Side-chain substitutions in a minibinder against Gar1

The surface covered by the binder consisted of several strands and their adjoining loops on the H/ACA RNA-protein complex protein Gar1 from Desulfurococcaceae. All structures and binding outcomes described here were computed, and none was measured in an assay.

Target sequence: MWIPLYKIGNRVNYRNGALILIKIGYFLHRVPSGKLLVKLSTTNIPRLGSKVLNSKGEVIGFVCDIIGPVRSPFAVVKPVGAEVQVNQYEEVFLRR

Starting binder, 74 residues: MSSLEFLSEEMMKKMEEYLKEKYEEYGEVFSEKNGKIPSEEQVKKIEKFAKENFPELGKEQIEILIATAVLKIR

Co-folded model of the target and the binder:
């Protein structure tokens, strides 16, 4: 069961049982290495190694790099497997 | 939010060639992992190149183009 709990700044928090998801941005596309390029918000910048989840709370990958200028950051995400399904512009999250 | 179809092969190739020419010294561009953070002036020069060569692109599209090209040359 997914319901919005509250909004703080430009993020939206979702609840699924004991899981609280914090939006960090959205998926853009895969790059030739197979990694996922994610456009980050200017808040909630993830640390390297952070688990990245879809809106269902499923882990889709791990942050392996943060690139771009401070005002326009992107995350490079190593997917958990080549079969990971993520649609362009789908929101992505961290677990609280 | 616009489609990523604006990222043509020709556009990507031109951007990649520019970045390789300017930032080949260490094989790394704009990477927190390796502690390499471009100066604000480097960012402005790269964005200026992109804006001059692709004037139809908006600010966000240019930022996506550059980020994608950086990852392709690494």
């Amino acid at each position: 069961m997914w319901i919005p709990l509250y909004k703080i700044g430009n993020r939206v928090n979702y609840r699924n049982g004991a899981l609280i998801l914090i939006k960090i941005g959205y998926f853009l596309h895969r790059v030739p290495s197979g990694k996922l390029l994610v456009k980050l918000s200017t808040t909630n910048i993830p640390r390297l190694g952070s688990k990245v989840l879809n809106s269902k709370g499923e882990v889709i990958g791990f942050v392996c790099d943060i690139i771009g200028p401070v005002r326009s950051p992107f995350a490079v995400v190593k997917p958990v497997g080549a079969e990971v399904q993520v649609n362009q512009y789908e929101e992505v999250f961290l677990r609280r | 939010m616009s489609s990523l179809e604006f990222l043509s092969e020709e556009m990507m190739k031109k951007m990649e060639e520019y970045l390789k020419e300017k930032y080949e010294e260490y094989g790394e561009v704009f990477s927190e992992k390796n502690g390499k953070i471009p100066s604000e002036e480097q960012v402005k020069k790269i964005e200026k190149f992109a804006k001059e060569n692709f004037p139809e692109l908006g600010k966000e599209q240019i930022e996506i183009l550059i980020a994608t090209a950086v990852l392709k040359i690494r």

Each trial made substitutions in the binder and compared the result with the parent, the best design up to that point. Residues named as contact partners belong to the target.

The first trial combined E32R+K72R, in a loop and helix 3 respectively. Neither original residue had assignable contacts, because the starting binder could not be placed reliably. The variant was predicted to come out far ahead, and it became the parent. Arg32 lay against the target's Ile66, paired with it backbone to backbone, and hydrogen-bonded to the backbone of Gly68 and Pro69, while Arg72 rested on Pro32. Arginine's long reach and hydrogen-bond donors probably suited the exposed backbone, although the two substitutions shared the credit.

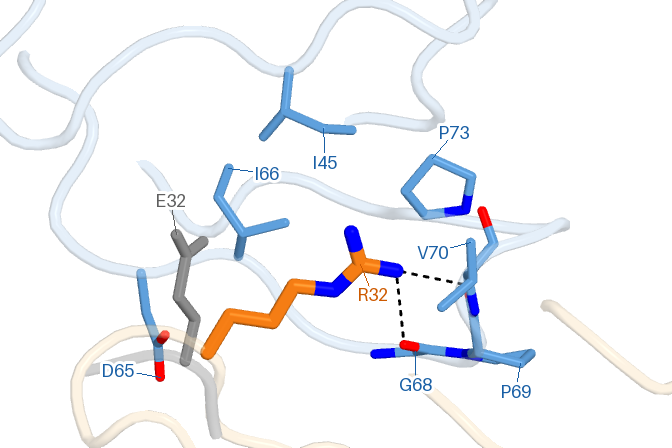
E32R near the target's Ile66, Gly68 and Pro69, with the old side chain gray, the new one orange and target residues blue. In every panel, a dashed line is a polar contact in that particular model; a bond that most other predictions lack is treated as absent in the text.

E60R+A67V altered two helix 3 residues: Glu60, hydrogen-bonded to the target's Tyr26, and Ala67, which touched Phe74. The modelled binder gripped the target less well. Arg60 kept the hydrogen bond and met Lys39, while Val67 reached Leu37 and Ile67 as well as Phe74. Positive charge beside a lysine, or crowding by valine, may have outweighed the added contacts.

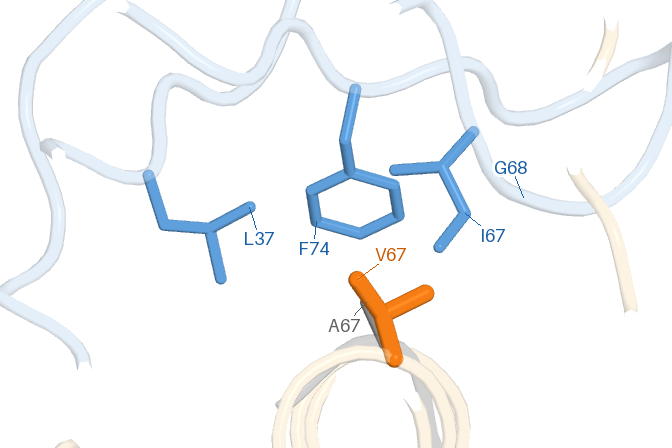
A67V beside the target's Leu37, Ile67 and Phe74.

E60F+E63I replaced both Glu60, the partner of Tyr26, and Glu63 of helix 3, which hydrogen-bonded to Ser72 and lay against it and Phe74. With these installed, the binder was expected to prove far inferior. Phe60 found no stable partner, and Ile63 kept only the packing. Neither side chain can hydrogen-bond, a plausible handicap opposite two hydroxyl groups.

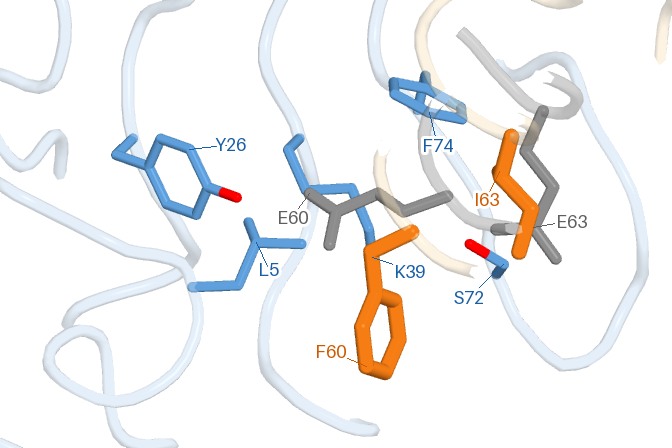
E60F+E63I near the target's Tyr26, Lys39, Ser72 and Phe74.

E63V changed only the glutamate that touched the target's Ser72 and Phe74. Predicted affinity was severely compromised, and the binder no longer had a dependable placement. This suggested that a short, branched hydrocarbon could not replace the reach and polarity of glutamate.

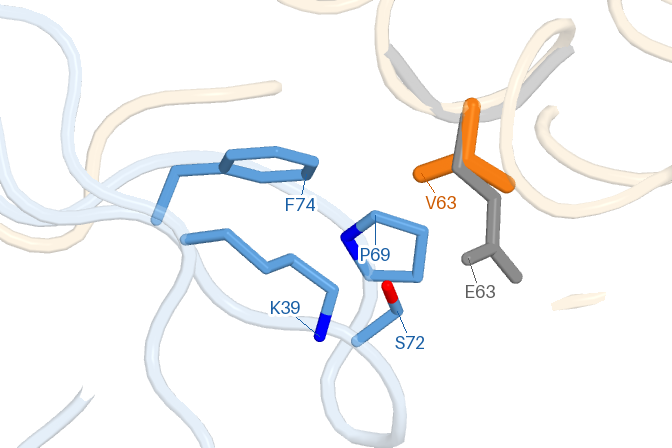
E63V near the target's Lys39, Ser72 and Phe74.

T68Y replaced a helix 3 threonine that both touched and hydrogen-bonded to the target's His29. The variant was computed to fall far behind the parent. Its position on the target became uncertain, perhaps because tyrosine carries its hydroxyl on a ring too large for this site.

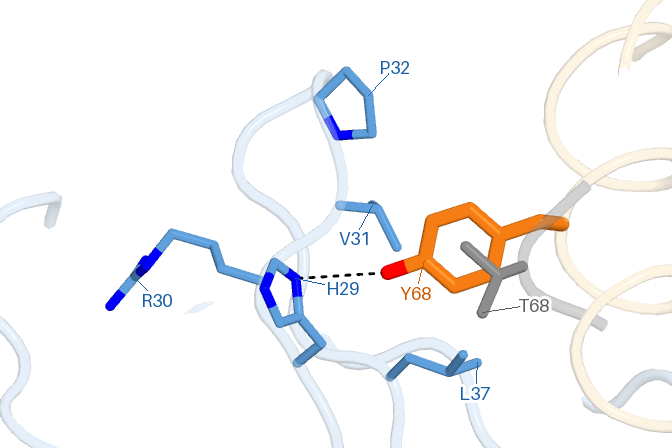
T68Y near the target's His29, Val31 and Pro32.

A67S added a hydroxyl to the alanine resting on the target's Phe74. The binder's predicted grip was much worse. Ser67 still touched Phe74, so the contacts alone did not explain the loss. An unpaired hydroxyl in nonpolar surroundings, or serine's weaker preference for helices, may have been responsible.

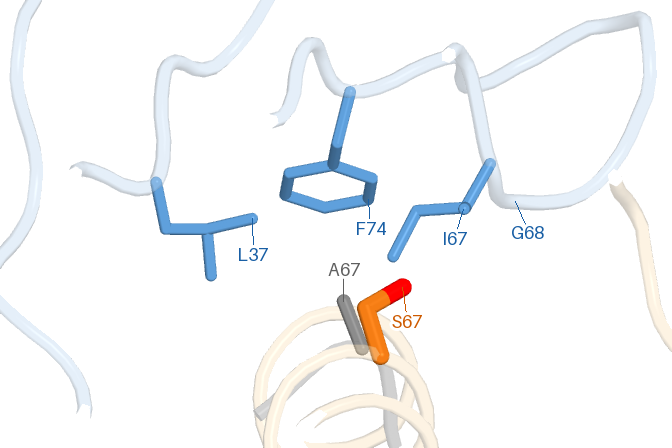
A67S beside the target's Leu37, Ile67 and Phe74.

R32I removed the arginine that engaged the target's Ile66 and the backbone of Gly68 and Pro69. The result was predicted to be an inferior binder. Ile32 retained both the packing and the backbone pairing with Ile66 but lost the other hydrogen bonds, implying that arginine's polar tip contributed something a hydrocarbon could not.

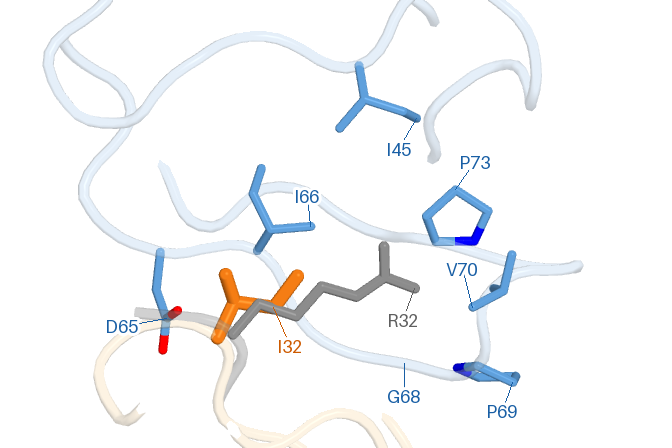
R32I near the target's Ile66, Gly68 and Pro69.

E63N+I64F changed neighbors in helix 3: Glu63, which contacted the target's Ser72 and Phe74, and Ile64, which lay against Leu28 and Phe74. Computed affinity dropped sharply, and no reliable binding arrangement emerged. Asparagine may have been too short, or phenylalanine too bulky, and the trial could not separate these effects.

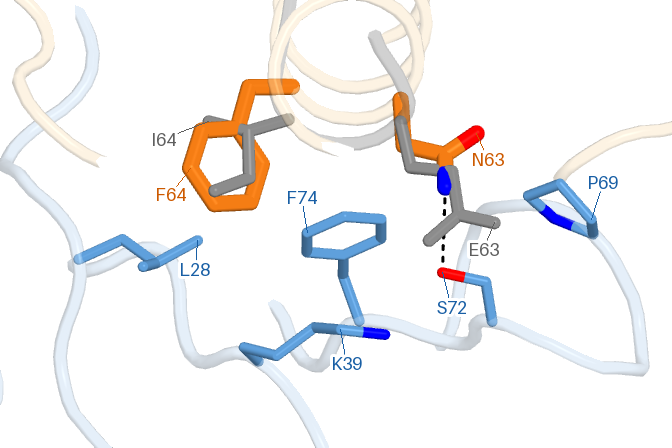
E63N+I64F near the target's Leu28, Ser72 and Phe74.

L4T altered a loop leucine near the binder's N-terminus that touched the target's Leu28, His29 and Gln88. The variant was expected to trail the parent. Thr4 kept these neighbors and added a hydrogen bond to Gln88, which apparently did not make up for leucine's larger nonpolar surface.

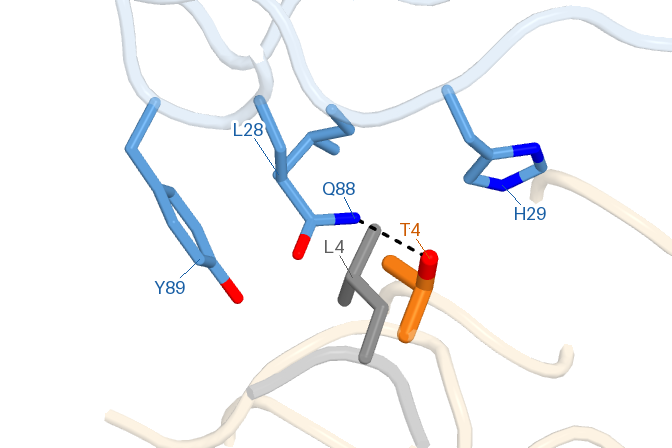
L4T beside the target's Leu28, His29, Gln88 and Tyr89.

E63Y+R72W put aromatic residues in place of Glu63, the partner of Ser72 and Phe74, and Arg72, which rested on Pro32. In the model, the binder held the target far less well. Trp72 still met Pro32, and Tyr63 extended its packing to Pro69 but made no hydrogen bond to Ser72. Extra ring surface seemed a poor exchange for the charged side chains.

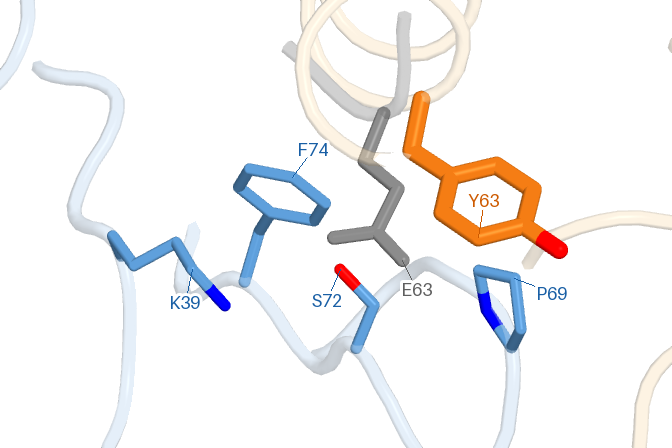
E63Y near the target's Pro69, Ser72 and Phe74.

R32Y+I64L changed the arginine lying along the target's Ile66, Gly68 and Pro69, and the isoleucine against Leu28 and Phe74. The binder was predicted to be greatly inferior and could not be positioned with confidence. Loss of the arginine may have sufficed, so the effect of leucine's different branching remained unresolved.

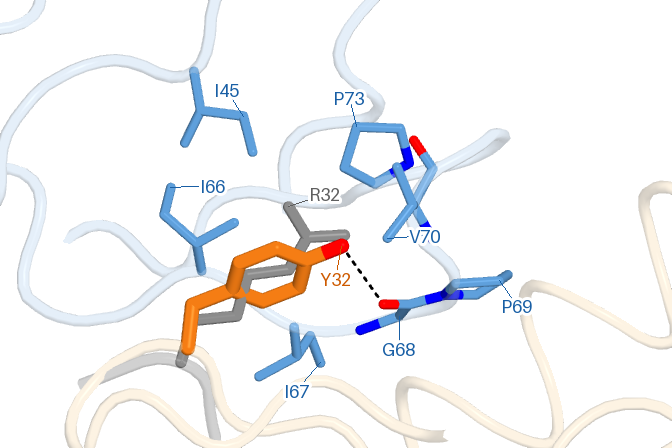
R32Y near the target's Ile66, Gly68 and Pro69.

M11P+F30Y replaced Met11 of helix 1, which had no persistent target contact, and the loop residue Phe30, which only grazed Ile66, Ile67 and Gly68. Predicted affinity improved, and both substitutions passed into the new parent. Tyr30 settled against Gly68 and Pro69 and formed a backbone hydrogen bond with Gly68. Pro11 stayed off the interface, but the binder's Leu7 now reached His29. Either a better-seated loop or a reshaped N-terminal segment could have produced the gain.

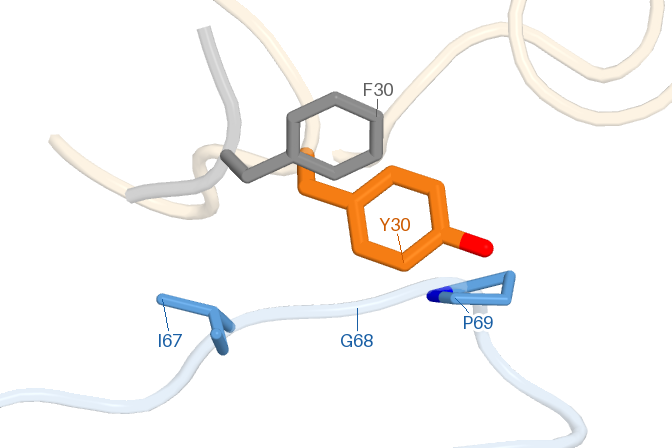
F30Y beside the target's Ile67, Gly68 and Pro69.

Y23K changed a helix 1 tyrosine that made no lasting contact with the target. The variant was computed to come out ahead and became the parent. Lys23 also lay away from the interface. Elsewhere, the binder's Pro38 gained contact with Pro69, while its Met1 and Ser2 released Tyr26 and Tyr89. The benefit was presumably indirect, as no contact of the lysine explained it.

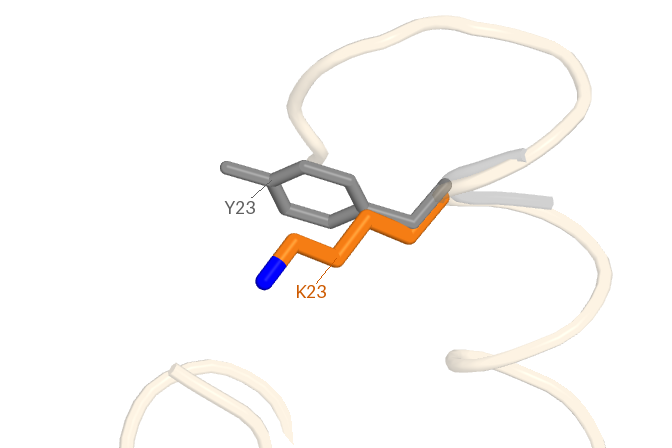
Y23K, with no target residue close enough to be drawn.

E60K+I64A reversed the charge of the glutamate bonded to the target's Tyr26 and shortened the isoleucine against Leu28 and Phe74. The expected grip was far weaker. Lys60 had no consistent partner, and Ala64 only brushed the two nonpolar residues. The lost hydrogen bond and the unfilled hydrophobic space may both have mattered.

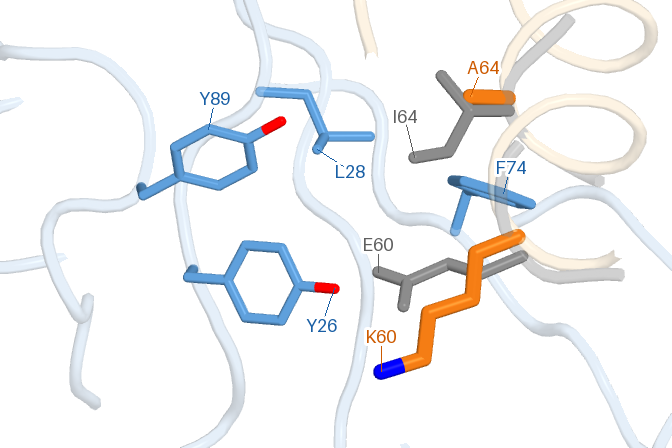
E60K+I64A near the target's Tyr26, Leu28 and Phe74.

R32K+E63P came next. In this parent, Arg32 lay against the target's Ile66 and Ile67 and bonded to the backbone of Gly68 and Pro69, while Glu63 bonded to Ser72 and formed a salt bridge with Lys39. The modelled binder proved much inferior. Lys32 engaged Asp65 and Ile66 instead, and Pro63 touched Ser72 and Phe74 without either polar interaction. Proline may also have distorted helix 3, so the lysine's share of the loss was unclear.

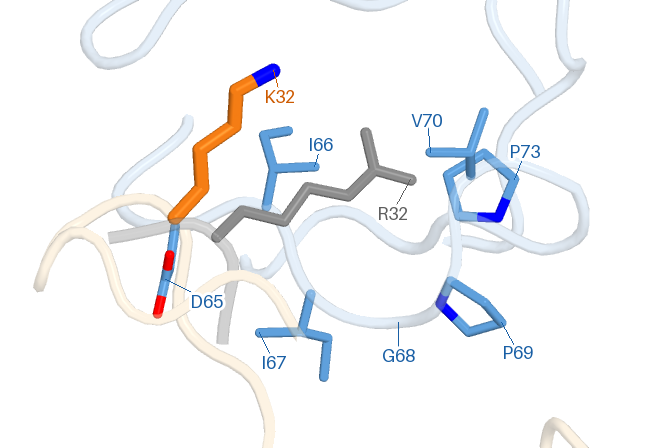
R32K near the target's Asp65, Ile66, Gly68 and Pro69.

Y30F+R32Y altered the two loop residues that contacted the target's Gly68 and Pro69. Affinity was predicted to suffer heavily. Tyr32 made backbone-directed hydrogen bonds to Ile66, Gly68 and Val70, but Phe30 lost its pairing with Gly68, and the binder's Ile37 and Pro38 lost their hold on Gly68 through Val70. The new bonds appeared to come at the expense of the fit of the wider loop.

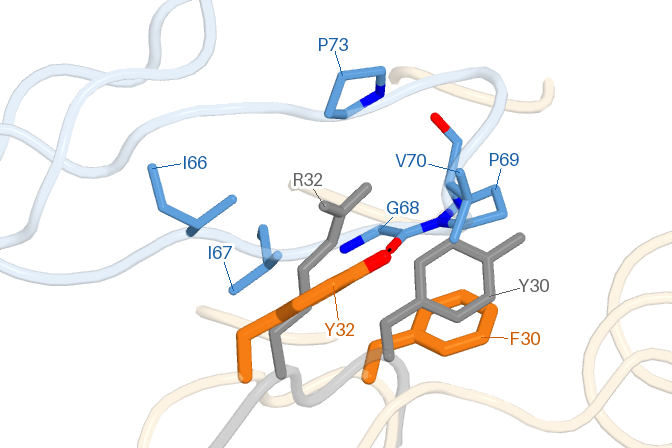
Y30F+R32Y along the target's Ile66 through Val70.

R32T+E63Q replaced the arginine bonded to the target's Gly68 and Pro69 and the glutamate bonded to Lys39 and Ser72. The calculation placed the variant far behind the parent. Thr32 bonded only to Ile66, and Gln63 touched Pro69, Ser72 and Phe74 without the salt bridge or hydrogen bond. Glutamine nearly matches glutamate in shape, which hinted that charge mattered, although the shorter Thr32 probably contributed too.

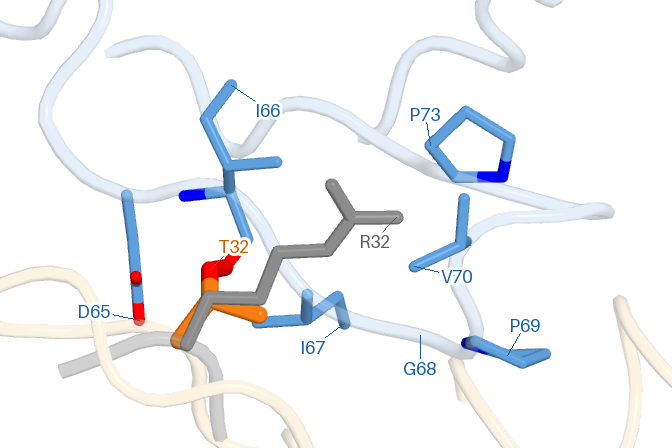
R32T near the target's Ile66, Gly68 and Pro69.

S3P+Y30M changed a loop serine that skimmed the target's Gln88 and Tyr89, and the tyrosine seated on Gly68 and Pro69. The binder was predicted to grip much more weakly. Both new residues reproduced the old contacts, leaving no clear local explanation. Elsewhere, the binder's Glu63 lost its salt bridge to Lys39 and its Pro38 left Gly68, suggesting a broader shift.

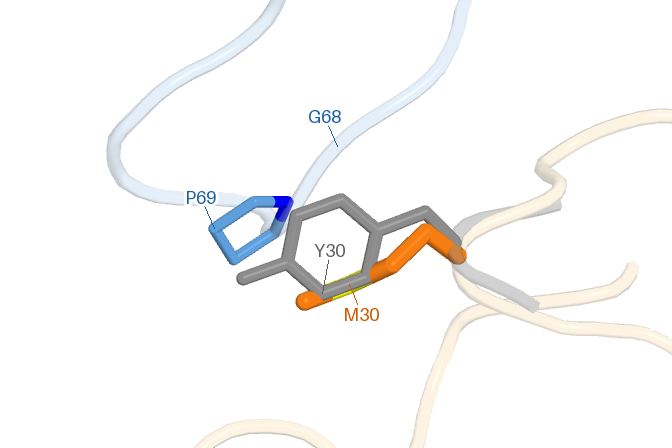
Y30M beside the target's Gly68 and Pro69.

S3H changed only the serine at the edge of the target's Gln88 and Tyr89. The result was expected to be a roughly equivalent binder, and the parent was retained. His3 rested against Tyr89, but this peripheral contact evidently added little.

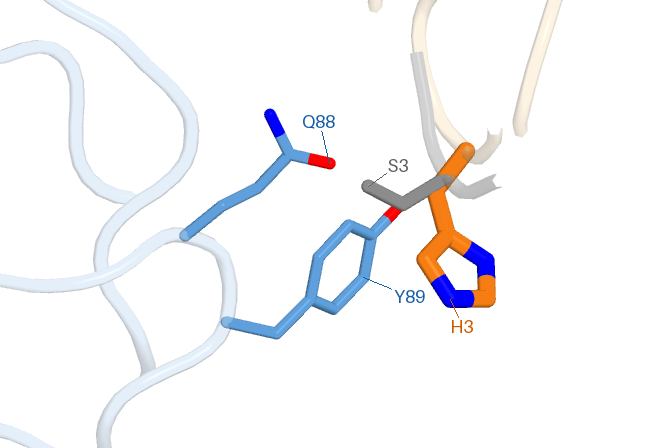
S3H beside the target's Gln88 and Tyr89.

The best design overall carried M11P+Y23K+F30Y+E32R+K72R. It was predicted to bind far better than the starting binder, with a confidently modelled interface.

Final sequence: MSSLEFLSEEPMKKMEEYLKEKKEEYGEVYSRKNGKIPSEEQVKKIEKFAKENFPELGKEQIEILIATAVLRIR

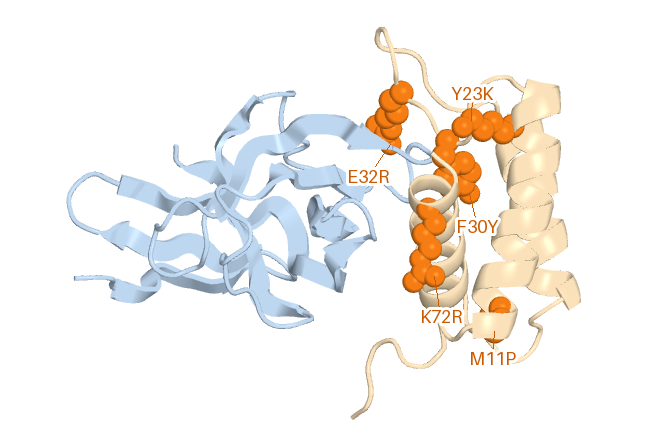
The final complex, with the target pale blue, the binder pale orange and side chains that differ from the start as orange spheres.

Taken together, the predictions favored a binder that laid a loop along the target's Ile66 through Val70 and a helix across the neighboring strands. In the loop, they favored arginine at position 32, long enough to lie on Ile66 and Ile67 while bonding to exposed backbone. Tyrosine was preferred at position 30, though it was never varied alone.

On helix 3, the predictions favored glutamate at position 63, facing the target's Lys39 and Ser72; every variant lacking it fared far worse. They also favored a small nonpolar alanine at 67 against Phe74 and a compact threonine at 68 against His29. Evidence from paired substitutions supported glutamate at 60 for Tyr26, isoleucine at 64 for Leu28 and Phe74, and arginine at 72 for Pro32. The binder's Leu71, on a hydrophobic patch, and Arg74, paired with Asp65, also contributed contacts but were never varied.

Outside these segments, leucine was favored at position 4, lysine at 23 helped without touching the target, and position 3 tolerated histidine. The predictions argued against trading charged hydrogen-bonding residues for hydrophobic ones, placing a bulky ring at 68 or a hydroxyl at 67, and assuming that an added contact meant a better binder.